Side-chain replacements in a minibinder against RimM

The target is the PRC barrel domain of ribosome maturation factor RimM from Pelobacter propionicus.

Target sequence: EDEYYWCDLIGLEVATVEGMALGVLEEIFKAGSSDIYVVRGAGREYLIPAIADVIHSVDLEMGRMLITPLEGL

Starting binder sequence: RSQDERDYEAYQAAQARIQDVIDDYRRKRDAARARGESVSDPEREMRRRLDELAPEFAELFRRVLEARARRQ

The two are predicted to dock like this:
């Protein structure tokens, strides 16, 4: 419970803490010290590094991941 | 050229390299699956390349976010 398996994370709805919906976490690519999350929505694809500065919270019961605002990225 | 502009350009280049690695893997994975072949070799190659690229991408991502926050 202190760790999230990548198969538990795929399918989560991803939004910023300010309420901007980005889409769905569709892929996770393992990259040594940090993973890269692929989030797709509205014809866009976001490549998001899975680091503490970016990932705010994960709620598996609600199926949601909250991240820091990405304005301008 | 300002440092923020250089960081943004570097971030764009780093993101493009990561995207290229992922796109290359996706093509190889899809081809292997269509032939009933293992995806282990393409996956290993992608992981090696991402291990090399991801630290800089994450750092530049952070720098660009900080620059955006300063402008608000």
């Amino acid at each position: 419970e202190d760790e999230y398996y990548w198969c538990d994370l795929i399918g989560l709805e991803v939004a910023t803490v300010e309420g901007m919906a980005l889409g769905v976490l569709e892929e996770i690519f393992k990259a040594g010290s940090s993973d890269i999350y692929v989030v797709r929505g509205a014809g866009r694809e976001y490549l998001i590094p899975a680091i503490a500065d970016v990932i705010h919270s994960v709620d598996l019961e609600m199926g949601r991941m909250l991240i820091t605002p990405l304005e301008g990225l | 050229r300002s440092q923020d502009e250089r960081d943004y350009e570097a971030y764009q280049a780093a993101q493009a390299r990561i995207q290229d690695v992922i796109d290359d893997y996706r093509r190889k994975r899809d081809a292997a699956r269509a032939r009933g072949e293992s995806v282990s070799d393409p996956e290993r190659e992608m992981r090696r390349r991402l291990d090399e690229l991801a630290p800089e991408f994450a750092e530049l991502f952070r720098r660009v976010l900080e620059a955006r926050a300063r402008r608000q």

All structures and changes in binding described here are computed predictions, and none has been confirmed by measurement.

The first candidate changes Y to F at position 11, S to R at 40 and R to Q at 68. All told, it is predicted to bind more weakly than the starting design. Binder F11 shifts from target L73 to L70, binder Q68 hydrogen-bonds to the backbone of target P69 and E71, and position 40 makes no lasting contact. Binder V64 and L65 also leave target L73, so poorer coverage of that leucine may outweigh the new bonds. The starting design remains the template, the best design so far, from which each candidate is made.

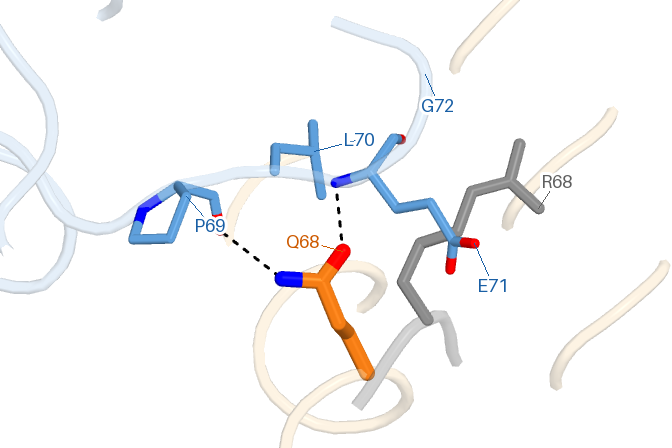
R to Q at position 68, with the old side chain gray, the new one orange, and target P69, L70, E71 and G72 blue. In every panel, a dashed line is a polar contact in that particular model; a bond that most other predictions lack is treated as absent in the text.

Replacing D with V at position 51, F with V at 57 and R with S at 68 is predicted to reduce affinity sharply. No reliable bound structure emerges, so the new contacts are unknown. In the template, binder F57 lies against target L47 and P49. Valine may be too short to cover them, and it also favors helices poorly. The replacements are discarded.

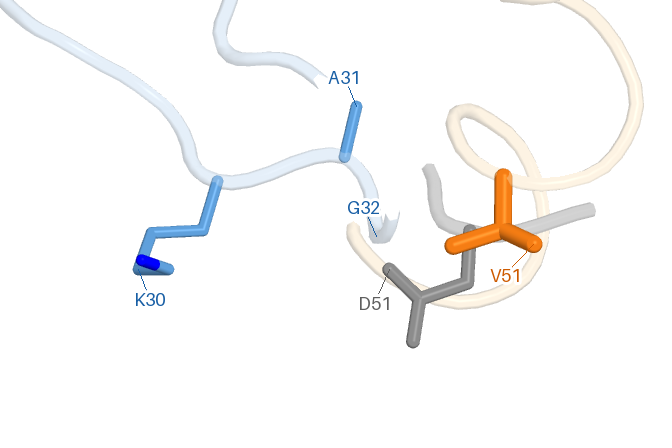
D to V at position 51, beside target K30, A31 and G32.

A binder carrying Q to R at position 19 and D to A at 51 slightly outperforms the template in predicted binding. On the first helix, R19 turns a hydrogen bond to target E45 into a salt bridge while still resting on target L47. On the second, A51 gives up a hydrogen bond to the backbone of target G32 and only grazes target A31. Either the charge pair or alanine's preference for helices could explain the gain. Both replacements enter the template.

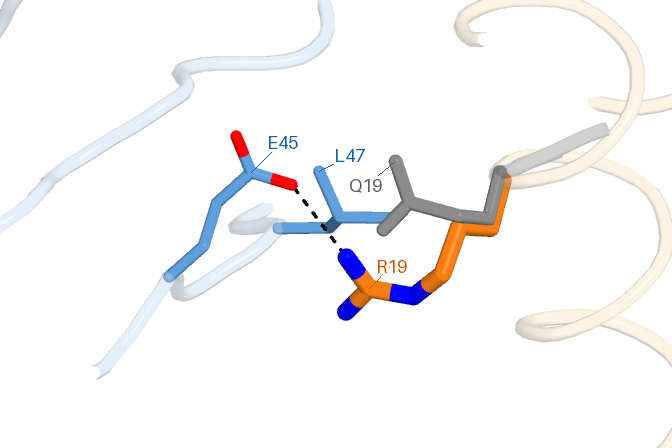
Q to R at position 19, with target E45 and L47.

Y to F at position 8, early in the first helix, leaves modelled binding about as it is. Removing the hydroxyl costs a hydrogen bond to the backbone of target G72, which the ring now just brushes. That bond may be worth little, or polar contacts gained elsewhere may compensate. The template keeps Y8.

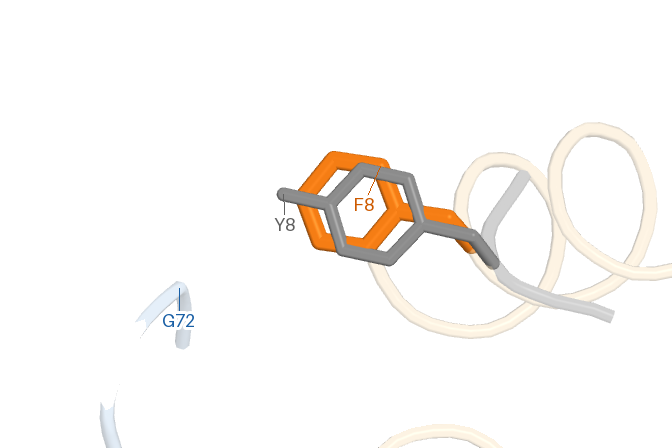
Y to F at position 8, near target G72.

When introduced into the second helix, R to E at position 47 slightly improves predicted binding. Both side chains lie against target K30, and a negative charge plausibly suits that lysine better, although no salt bridge to it appears. Elsewhere, binder R62 gains a salt bridge to target D53. The replacement is carried forward.

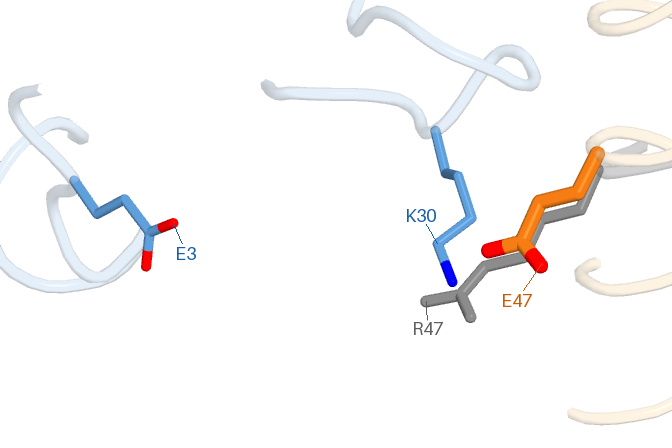
R to E at position 47, with target E3 and K30.

Overall, the candidate with M to R at position 46 is expected to bind much as the template does. Arginine leans on target F29 just as methionine did, probably using the hydrocarbon part of its long side chain. The template retains M46.

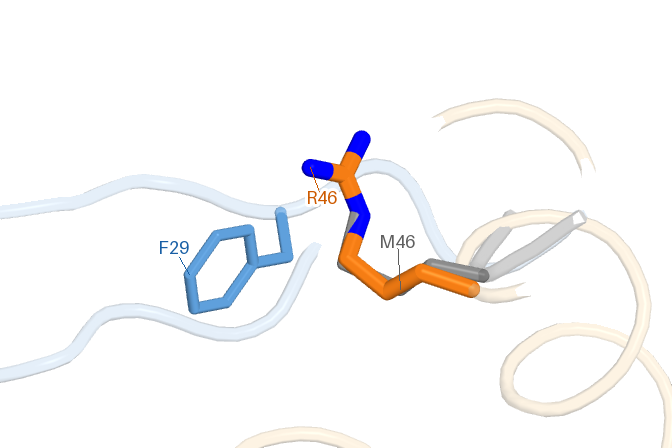
M to R at position 46, beside target F29.

Compared with the template, A to I at position 51 together with F to H at 61 is predicted to reduce affinity. Binder I51 makes fuller contact with target A31. Binder H61 keeps target P49, V54 and L73 but loses L70, and binder A58 parts from target P49. A smaller, more polar ring may suit this hydrophobic patch poorly, though the two replacements cannot be separated. Neither is kept.

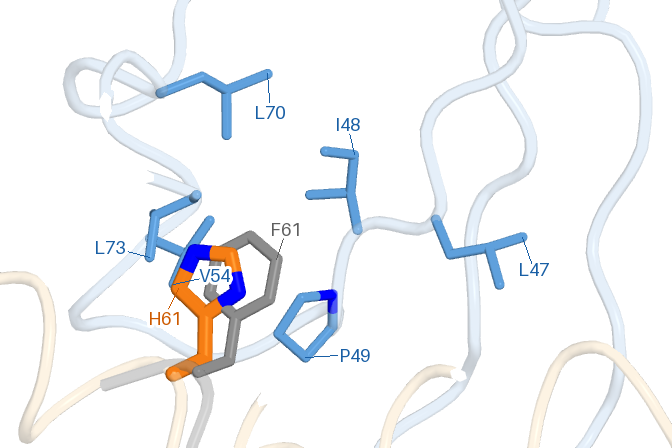
F to H at position 61, among target P49, V54, L70 and L73.

The next candidate carries Q to H at position 15, F to Y at 61 and L to A at 65, and it outperforms the template in computed binding. Binder Y61 stays against target P49, V54 and L70 and adds a hydrogen bond to the backbone of target T68. Binder L65 had pressed against that threonine, so the smaller alanine may leave room for the tyrosine hydroxyl. Binder H15 also sits more firmly on target L47, and binder R68 gains a salt bridge to target E18. The credit belongs to the set, and all three replacements join the template.

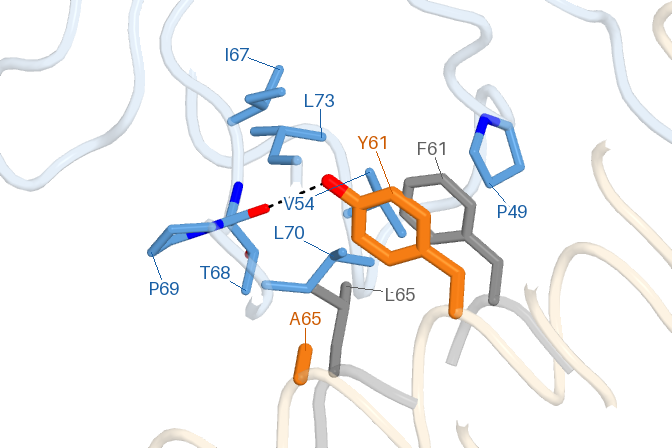
F to Y at position 61 and L to A at 65, with target P49, V54, T68 and L70.

Three replacements in the first helix, Y to F at position 11, I to V at 18 and D to A at 20, weaken predicted binding. Binder F11 loses hold of target L70, the shorter V18 still reaches target L47, and position 20 has no steady partner before or after. Binder F57 and R68 also lose some packing, which suggests a looser fit without identifying its cause. The template stands.

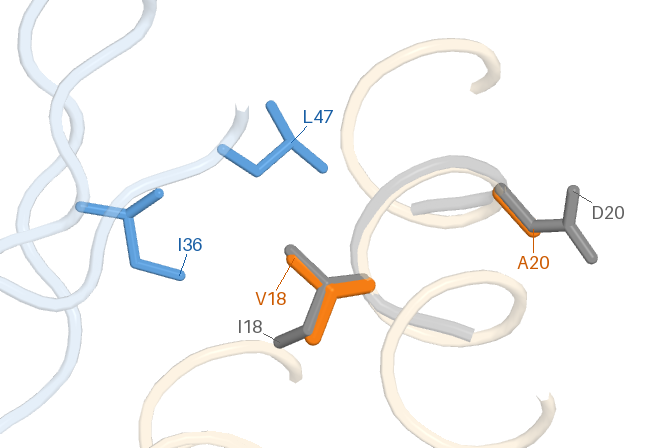
I to V at position 18 and D to A at 20, with target I36 and L47.

Introduced alone, S to R at position 40 has no appreciable effect on modelled binding. Neither side chain keeps contact with the target, so the added charge apparently finds no partner. The template keeps S40.

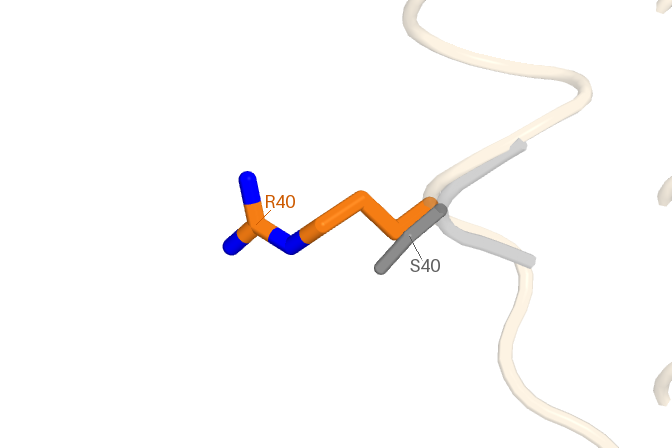
S to R at position 40, with no target residue near enough to draw.

Taken together, L to E at position 50, A to F at 65 and R to Y at 68 give a candidate predicted to bind far more weakly. It cannot be placed on the target with confidence, leaving only the old contacts as clues. Binder L50 rests on target F29 and A31, a nonpolar surface where burying a charge would probably be costly. Binder F65 might also crowd its neighbor Y61, and Y68 cannot keep the salt bridge to target E18. All three are dropped.

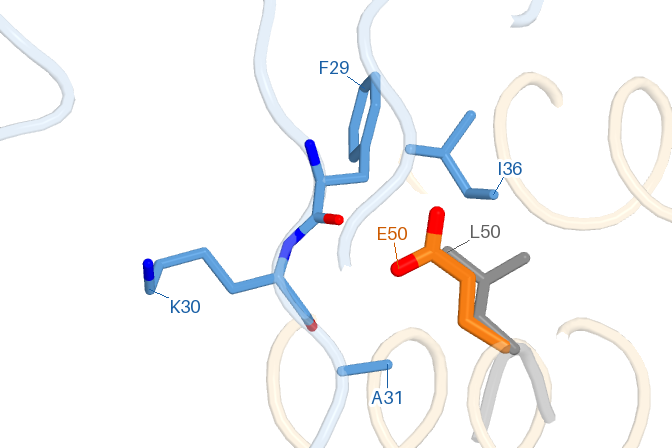
L to E at position 50, with target F29, K30, A31 and I36.

Changing Y to F at position 11, H back to Q at 15 and R to Q at 68 is predicted to enhance affinity slightly. Binder F11 stays on target L70, while Q15 only skims target L47, G72 and L73. Binder Q68 trades the salt bridge to target E18 for a hydrogen bond to the backbone of target E71, and binder Q12 gains one to the backbone of target G72. This candidate becomes the template. The same replacements at 11 and 68 appeared in the first candidate, so their value may depend on the surrounding residues.

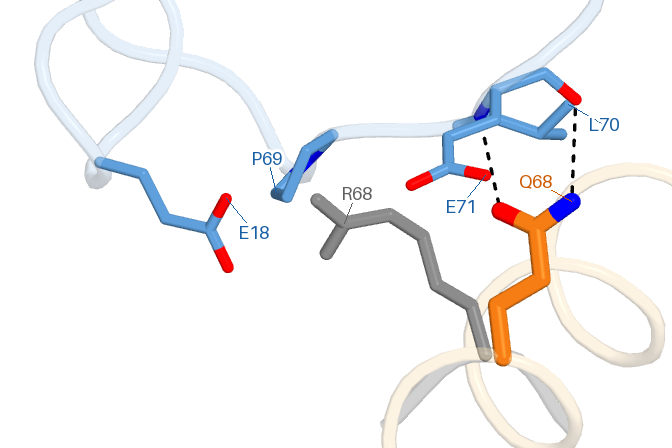
R to Q at position 68, with target E18, P69, L70 and E71.

With E to D at position 47 and Y to I at 61, the binder falls far short of the template in predicted binding. Binder D47 forms a salt bridge with target K30. Binder I61, however, touches target P49, I51 and L70 while losing V54, L73 and the hydrogen bond to target T68. Loss of the aromatic side chain is the likelier cause, and the template is unchanged.

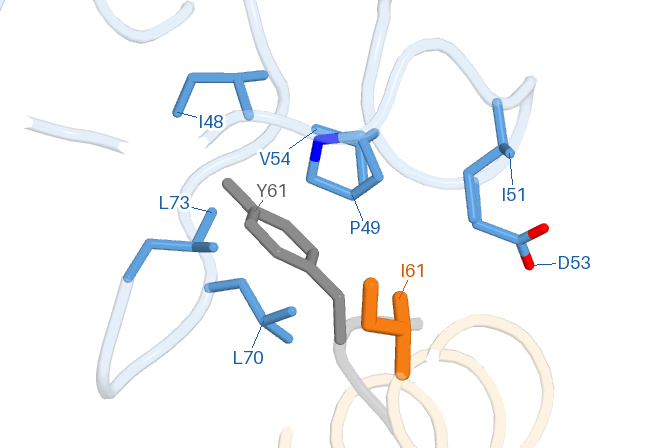
Y to I at position 61, among target P49, I51, V54, L70 and L73.

E back to R at position 47 leaves computed binding essentially as it is. The arginine exchanges contact with target K30 for a salt bridge to target E1. This alternative partner may explain why the reversal costs nothing evident, and any preference for glutamate looks marginal. The template keeps E47.

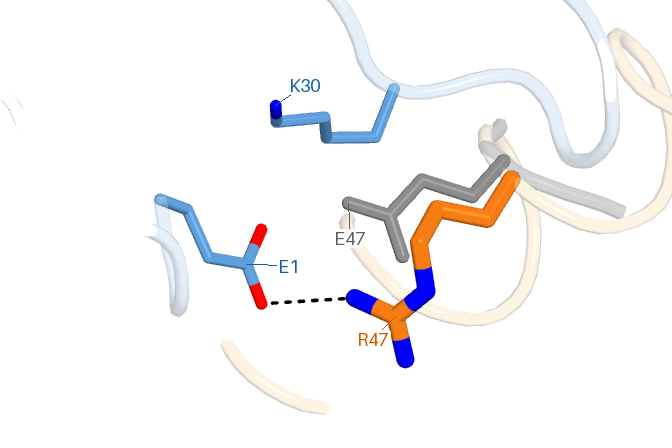
E to R at position 47, with target E1 and K30.

When introduced together, Y to F at position 8, F to Y at 11 and E to R at 47 have little effect on predicted binding. They keep their respective contacts with target G72, L70 and K30. Binder Q12 loses its hydrogen bond and binder I18 leaves target L47, without apparent penalty. None of these replacements is adopted.

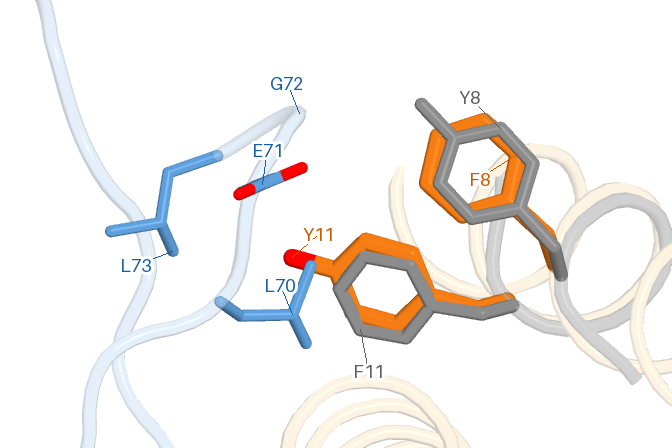
F to Y at position 11 and Y to F at 8, with target L70, E71, G72 and L73.

The best design is the twelfth candidate, which is predicted to bind far better than the starting design and has a confidently modelled interface. Its new residues are F11, R19, E47, A51, Y61, A65 and Q68.

Final binder sequence: RSQDERDYEAFQAAQARIRDVIDDYRRKRDAARARGESVSDPEREMERRLAELAPEFAELYRRVAEAQARRQ

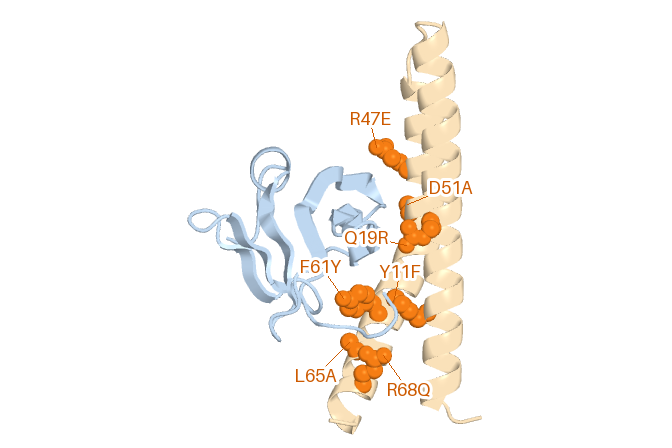
The final complex, with the target pale blue, the binder pale orange, and side chains that differ from the start as orange spheres.

The predictions favor a binder whose two helices lay hydrophobic side chains across the target's strands. Binder I22, Y25 and M46 cover target F29, binder L50 covers target A31, and binder I18 and F57 share target L47, with F57 extending to target I36 and P49. Position 61 appears to need a large aromatic ring, and the best arrangement tried has a tyrosine bonded to the backbone of target T68, with alanine nearby at binder position 65.

Around this core, the favored design sets arginines at 19, 26 and 29 against the acidic patch of target E27 and E45, and glutamines at 12 and 68 against the backbone of the target's terminal loop. Binder positions 8, 40, 46 and 47 tolerate the single replacements tried. The predictions argue against smaller or charged residues in the core at 50, 57 and 61, although each of those warnings comes from a candidate with several replacements.